The target is a signal transduction histidine kinase dimerisation/phosphoacceptor domain-containing protein from Planctomycetaceae.

Target sequence: MNHEQDSTPSCAEDRRKQLRQLQHDIKTHLGIITMGLHALEGARNEPETFDEIIKMINTSGAEPLKEIVSEILKIACSD

Starting nanobody, numbered sequentially: QVQLQESGGGLVQAGGSLRLSCAASGNTDGVDNMGWYRQAPGKEREFVAAIIIGDSTYYADSVKGRFTISRDNAKNTVYLQMNSLKPEDTAVYYCASDAEDYWGQGTQVTVSS

Here is the predicted structure of the unmutated complex.
């Protein structure tokens, strides 16, 4: 539990809430990548399945994750 | 913490059906993305099916058209409906959650000819 003794709601509070949401989203999309990598180990000899899992890793894992990283850089708070 | 509880395995005749369940308890983050895997004797563990956030589904070629993954978010449970079972589907089936590297203990499915 965070200690919230700062006297005023602030940009730092908004930033922390935003970062927690981004953290959750990172875990979700990173999880898709790790699940996909496990699935690839079992699909070595099934090329249609292999290609479908590669697509899942890219479109549902890596691409959204790259976008989230860019959003972290846009968190606009001056300290 | 997340616990995964598998059920529904057993012995079935070829051509029969089974429905596997994977109930997640604790932190629901572990049910955003869920997968089923299986390992037959003498073979590597292989991917069977996945359901990811937004409810898109993915299947191994060997099970397409016969197996269906689905989930009930109110029960935090993911299902694998297995129809038209064949002896080559005999394996220990594992449920896995994406975010925590959690795996169930596995449930044995044995399909006799």
């Amino acid at each position: 539990m965070n200690h919230e003794q700062d006297s005023t709601p602030s940009c730092a509070e908004d930033r922390r809430k935003q970062l927690r949401q981004l953290q959750h989203d990172i875990k979700t999309h990173l999880g898709i990548i790790t699940m996909g990598l496990h699935a690839l180990e079992g699909a070595r000899n099934e090329p249609e399945t292999f290609d479908e899992i590669i697509k899942m890793i890219n479109t549902s894992g890596a691409e959204p994750l790259k976008e989230i990283v860019s959003e972290i850089l846009k968190i606009a708070c001056s300290d | 913490q997340v616990q995964l509880q598998e059920s529904g395995g057993g012995l079935v005749q070829a051509g029969g059906s089974l429905r596997l369940s994977c109930a997640a308890s604790g932190n629901t983050d572990g049910v955003d993305n869920m997968g089923w895997y299986r390992q037959a004797p003498g073979k590597e563990r292989e991917f069977v099916a996945a359901i990811i956030i937004g409810d898109s589904t993915y299947y191994a070629d060997s099970v397409k058209g016969r197996f269906t993954i689905s989930r009930d978010n109110a029960k935090n449970t993911v299902y694998l409906q297995m129809n038209s079972l064949k002896p080559e589907d005999t394996a220990v089936y594992y449920c896995a959650s994406d975010a925590e590297d959690y795996w169930g203990q596995g449930t044995q499915v044995t399909v006799s000819s």

All structures and binding outcomes here are computed, not measured.

## Mutant 1

Does I52->T + Y58->N + D98->T reduce predicted binding? Yes, sharply. In the starting nanobody, CDR2 residues I52 and Y58 rest against the target's I32, E52 and M56, and D98 in CDR3 meets its G31. The mutant cannot be placed reliably, perhaps because smaller, polar CDR2 side chains cover that partly hydrophobic surface poorly.

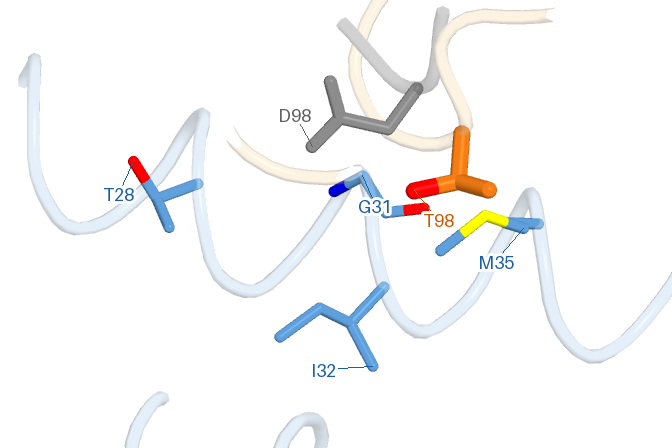
D98->T overlaid on the earlier pose near target T28, G31, I32 and M35, with the old side chain gray, the new orange and target residues blue. Here and below, any dashes link polar atoms that lie close in one sampled model; the description keeps to bonds found in a majority of the models.

## Mutant 2

Is I53->T + Y58->F + D98->F a predicted upgrade? No, it's a downgrade. F58 keeps the tyrosine's contacts, and F98 adds the target's M35. However, T53 lets go of target T28, and the binder's D32 and N33 lose their hydrogen bonds to it. Losing hold of T28 may outweigh the new packing.

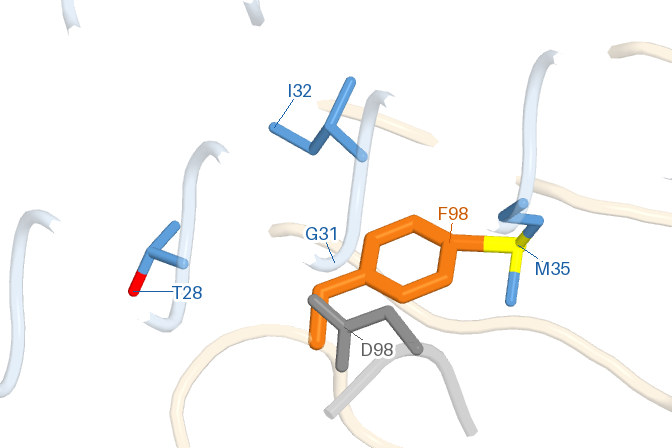
D98->F beside target T28, G31, I32 and M35.

## Mutant 3

Does D32->G + Y58->F compromise predicted binding? No, it roughly matches the starting design, which remains the best so far. Glycine gives up a CDR1 hydrogen bond to target T28, while F58 still lies against target E52 and M56. Neither that bond nor the tyrosine hydroxyl seems essential in this pose.

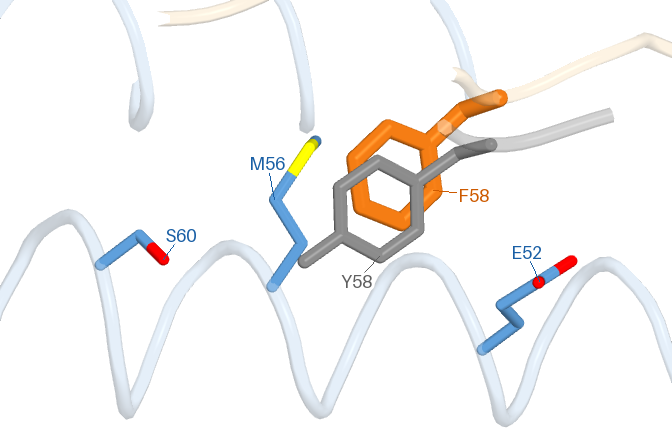
Y58->F with target E52, M56 and S60.

## Mutant 4

Consider D32->L + D98->T. Does it raise, lower or preserve predicted binding? It lowers it. T98 reaches the target's M35 as well as G31, but L32 loses the bond to target T28 and finds no lasting partner. Glycine lost that bond without evident cost, so its loss alone is an unlikely explanation.

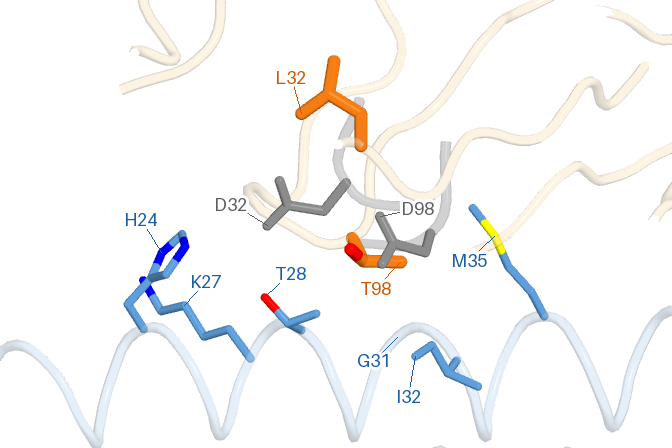
D98->T and D32->L near target H24, K27, T28, G31 and M35.

## Mutant 5

Does M34->V + Y59->F + D98->F reduce predicted binding? No, it increases it, and this becomes the best design so far. The binder's V34 and F59 only graze the target, like their predecessors, and its D32 loses the bond to T28. F98 spreads across target G31, T34, M35 and H38. Glycine's lack of a side chain plausibly leaves room for a ring, though mutant 2 shows that F98 does not guarantee a gain.

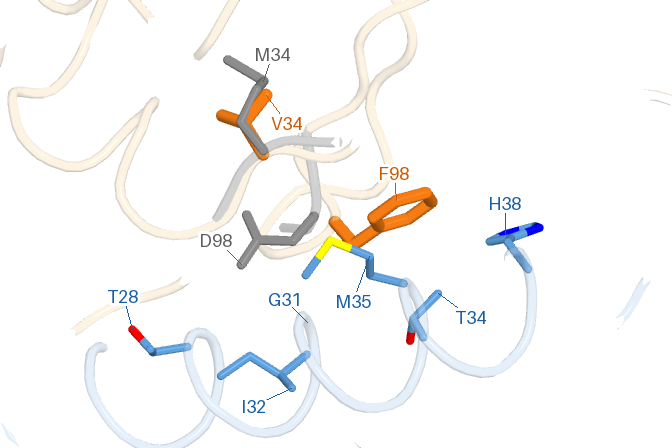
D98->F and M34->V with target G31, T34, M35 and H38.

## Mutant 6

Is I52->S + Y58->T + F59->R a predicted upgrade over mutant 5? No, it's a steep downgrade, with no dependable binding pose. The binder's I52 had covered target I32 and M56, and its Y58 also met M56. As in mutant 1, small polar replacements probably strip away hydrophobic packing, although the new charge at 59 may contribute.

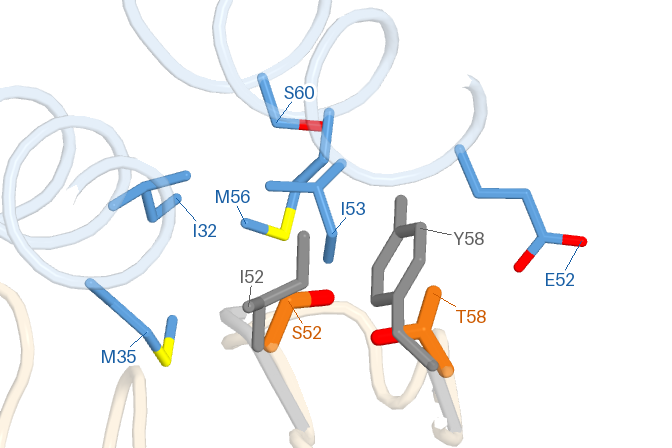
Y58->T and I52->S overlaid on the earlier pose near target I32, M35, E52 and M56.

## Mutant 7

Does G35->R + F98->S + A99->M compromise predicted binding? Yes, it does. The binder's R35 gains a hydrogen bond to target H38, and M99 leans on target K27. But S98 no longer reaches T34 or H38, and the binder's N33 and Y37 lose their bonds to the target backbone. The additions apparently cannot offset those losses.

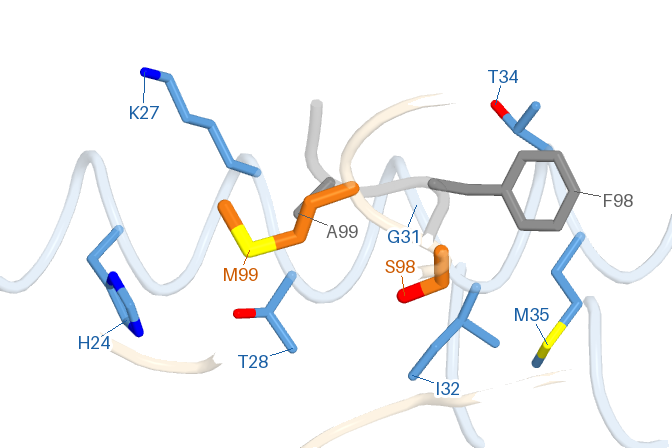
F98->S and A99->M near target K27, G31, T34 and M35.

## Mutant 8

Consider N33->Y + I53->L + F98->L. Does predicted binding rise, fall or hold? It falls steeply, and no convincing pose emerges. The binder's N33 had bonded to the backbone of target T28, I53 had rested on that same residue, and F98 had covered the neighboring helix surface. Tyrosine may be too bulky at 33, but the three effects cannot be separated.

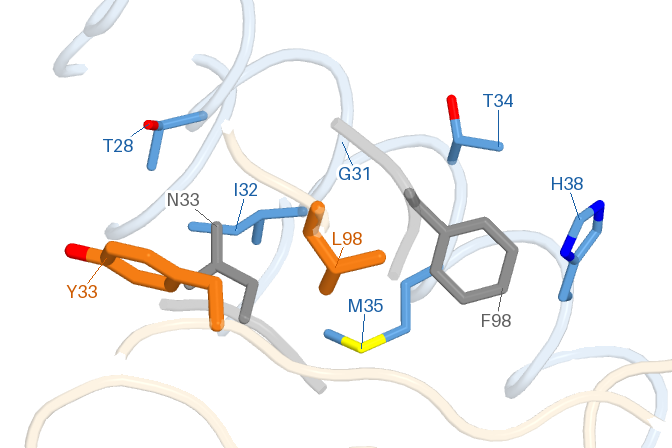
F98->L and N33->Y with target T28, G31, I32 and M35.

## Mutant 9

Does A99->N + E100->D reduce predicted binding? No, it increases it, and both CDR3 mutations are carried forward. N99 merely brushes target K27, T28 and G31, while the shorter D100 keeps glutamate's salt bridge to K27. Such similar contacts do not explain the gain.

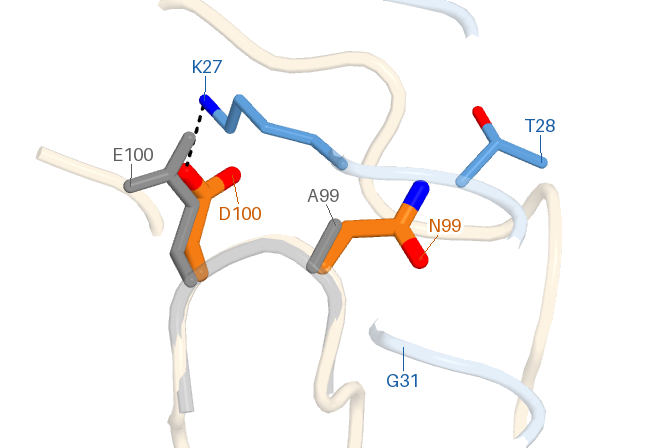
A99->N and E100->D beside target K27, T28 and G31.

## Mutant 10

Is I52->D + F59->W a predicted upgrade over mutant 9? No, it's a large downgrade. D52 abandons target I32 and M56, and W59 hardly reaches the target. The binder's Y58 gains a hydrogen bond to S60, but its Y37 slips off H38. A carboxylate is probably a poor match for the hydrophobic patch facing position 52.

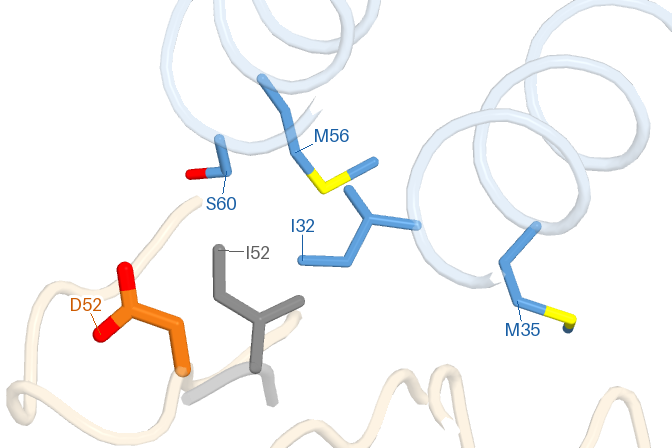
I52->D near target I32, M35, M56 and S60.

## Mutant 11

Does D29->E + I52->L + Y58->F compromise predicted binding? Yes, badly. Each new side chain keeps its partners: E29 bonds to target H24, L52 meets I32 and M56, and F58 meets M56. Yet the framework's Y37 and F47 lose target A39 and T49, respectively. Leucine's different branching might shift the fit, but the direct contacts leave this large drop unexplained.

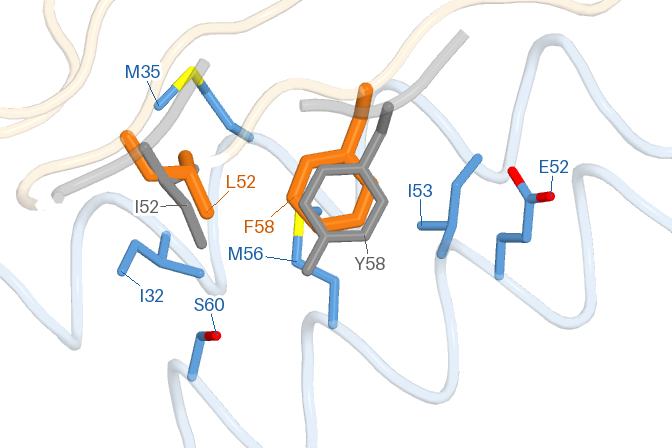
I52->L and Y58->F with target I32, M35, E52 and M56.

## Mutant 12

Consider I52->V + D101->E. Does it raise, lower or preserve predicted binding? It raises it, giving a new best design so far. V52 keeps target I32 but releases M56, and E101 in CDR3 just skims target H38. Despite some lost packing elsewhere, the binder's Y58 now also lies against target E52 and K55 and hydrogen-bonds to S60. Valine, branched like isoleucine but smaller, may let that tyrosine settle.

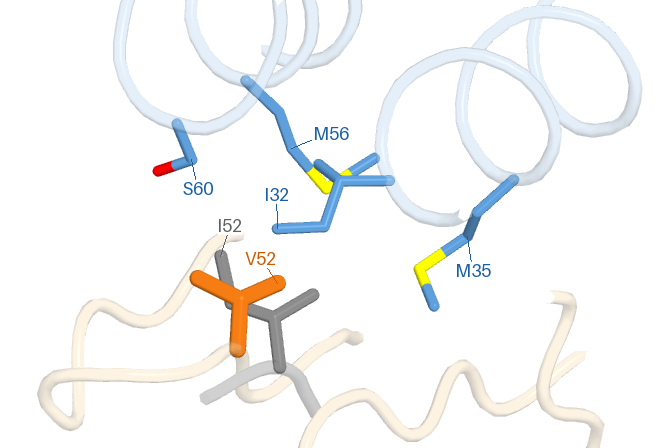
I52->V beside target I32, M35, M56 and S60.

## Mutant 13

Does G35->Y + Y58->F reduce predicted binding? Yes, greatly. F58 keeps its packing but has no hydroxyl to bond with target S60. The binder's Y35 presses on target M35, while its Y37 loses a bond to that residue's backbone and D100 loses target K27. Arginine at 35 also came with loss of the Y37 bond, suggesting that bulk here crowds the interface.

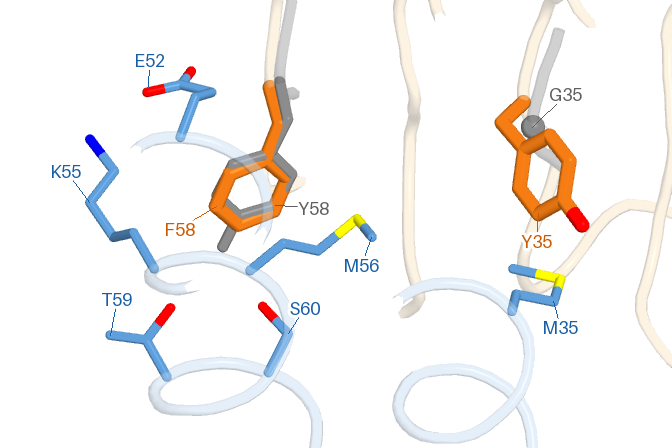
Y58->F and G35->Y with target M35, E52, K55, M56 and S60.

## Mutant 14

Is G30->A + D32->E + S56->D a predicted upgrade over mutant 12? Yes, and all three mutations are kept. The binder's A30 makes no lasting contact, and D56 stays at the fringe of target S60. Where D32 only grazed target H24, the longer E32 hydrogen-bonds to both H24 and T28, a plausible source of the gain. The framework's W103 also picks up target H38.

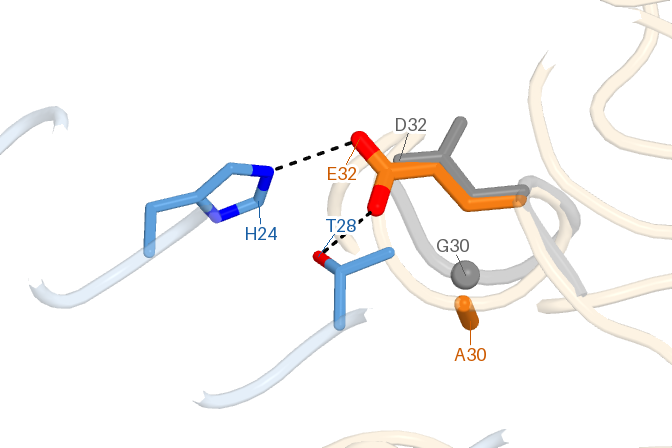
D32->E and G30->A near target H24 and T28.

## Mutant 15

Does V34->T + Y58->S + D100->P compromise predicted binding relative to mutant 14? Yes, severely. The binder's T34 remains peripheral, but S58 is too short to replace tyrosine across target E52, K55, M56 and S60. Uncharged P100 forfeits the salt bridge to target K27. Either loss could account for the drop, despite a new bond from the binder's E101 to target H38.

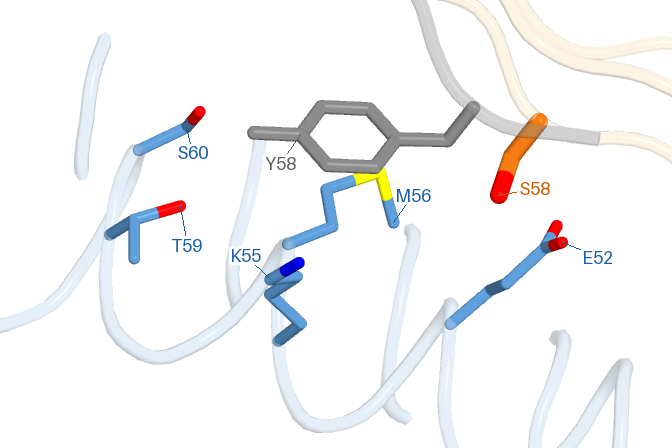
Y58->S facing target E52, K55, M56 and S60.

## Mutant 16

Consider D56->E + F59->P + F98->Y. Does predicted binding rise, fall or hold? It falls a long way. E56 changes little, and Y98 adds a hydrogen bond to target H38. But proline has no backbone NH, and the backbone bond from position 59 to target E52 disappears. The binder's K64 also loses its salt bridge to E52, and Y58 packs less widely, suggesting that proline distorts this stretch.

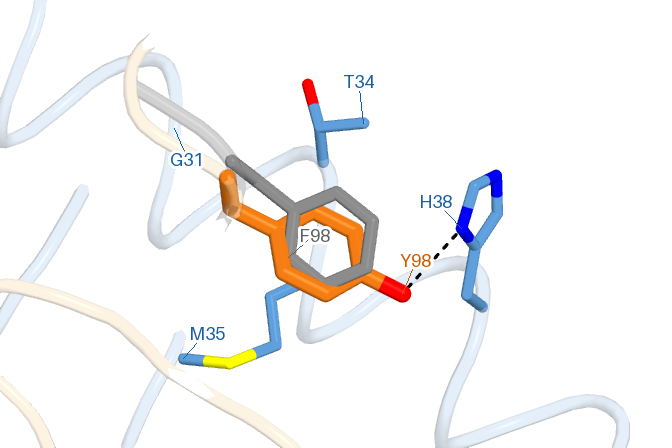
F98->Y with target G31, T34, M35 and H38.

## Mutant 17

Does D29->K + V52->I + F98->Y reduce predicted binding? Yes, it does. K29 rests on target H24, Y98 again bonds to H38, and I52 adds M35 and M56. However, the binder's Y58 loses target E52, K55 and its bond to S60. This reverses its gains in mutant 12, supporting the idea that valine at 52 helps position it.

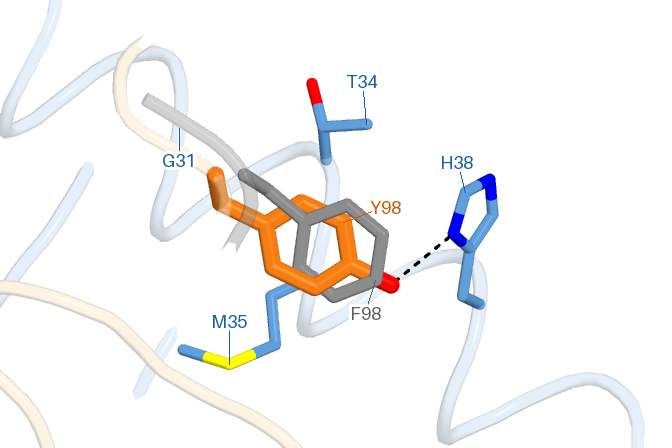
F98->Y beside target G31, T34, M35 and H38.

## Mutant 18

Is N33->S + F98->H a predicted upgrade? No, it's a downgrade. S33 keeps target I32 but loses the bond to the T28 backbone. H98 shifts toward target T28 and off T34, M35 and H38, and the binder's Y37 backbone contact and D100 salt bridge disappear. A smaller, more polar ring seems to cover this patch less well.

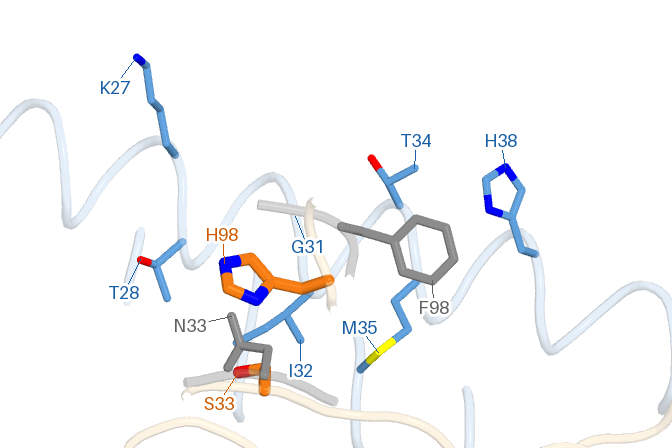
F98->H and N33->S near target T28, G31, I32, M35 and H38.

## What the predictions favor

The best design overall is mutant 14, which also carries the mutations of mutants 5, 9 and 12. It is predicted to bind far better than the start, with a confidently modelled interface.

Final sequence: QVQLQESGGGLVQAGGSLRLSCAASGNTDAVENVGWYRQAPGKEREFVAAIVIGDDTYFADSVKGRFTISRDNAKNTVYLQMNSLKPEDTAVYYCASFNDEYWGQGTQVTVSS

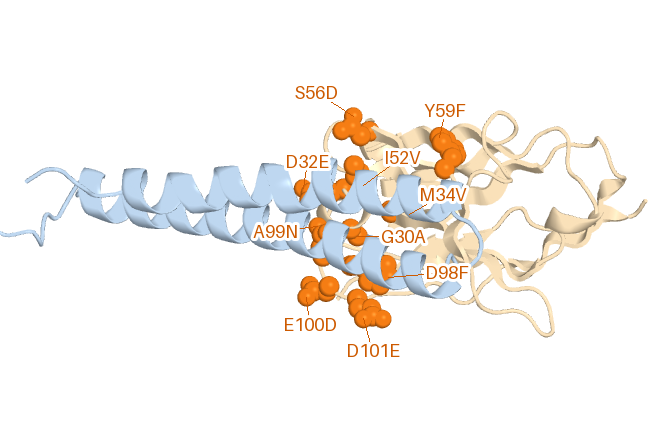
The final complex, with the target pale blue, the binder pale orange and side chains that differ from the start as orange spheres.

The predictions favor hydrophobic cover of the target's helices: phenylalanine at binder position 98 over G31, T34, M35 and H38, valine at 52 against I32, isoleucine at 53 against T28, and tyrosine at 58 across M56 with its hydroxyl reaching S60. The framework adds Y37, F47 and W103 around target H38 and A39.

Polar partners surround this core. The binder's E32 bonds to H24 and T28, and N33 to the T28 backbone, while its D100, E44 and K64 pair with target K27, R44 and E52, respectively.

Since mutations always came in groups, the cautions are inferences. The predictions argue against polar residues or leucine at binder position 52, small residues at 58, bulk at 35, proline at 59 or 100, and replacing N33 or F98. Extra contacts tend to be a poor trade when they come at the expense of these anchors.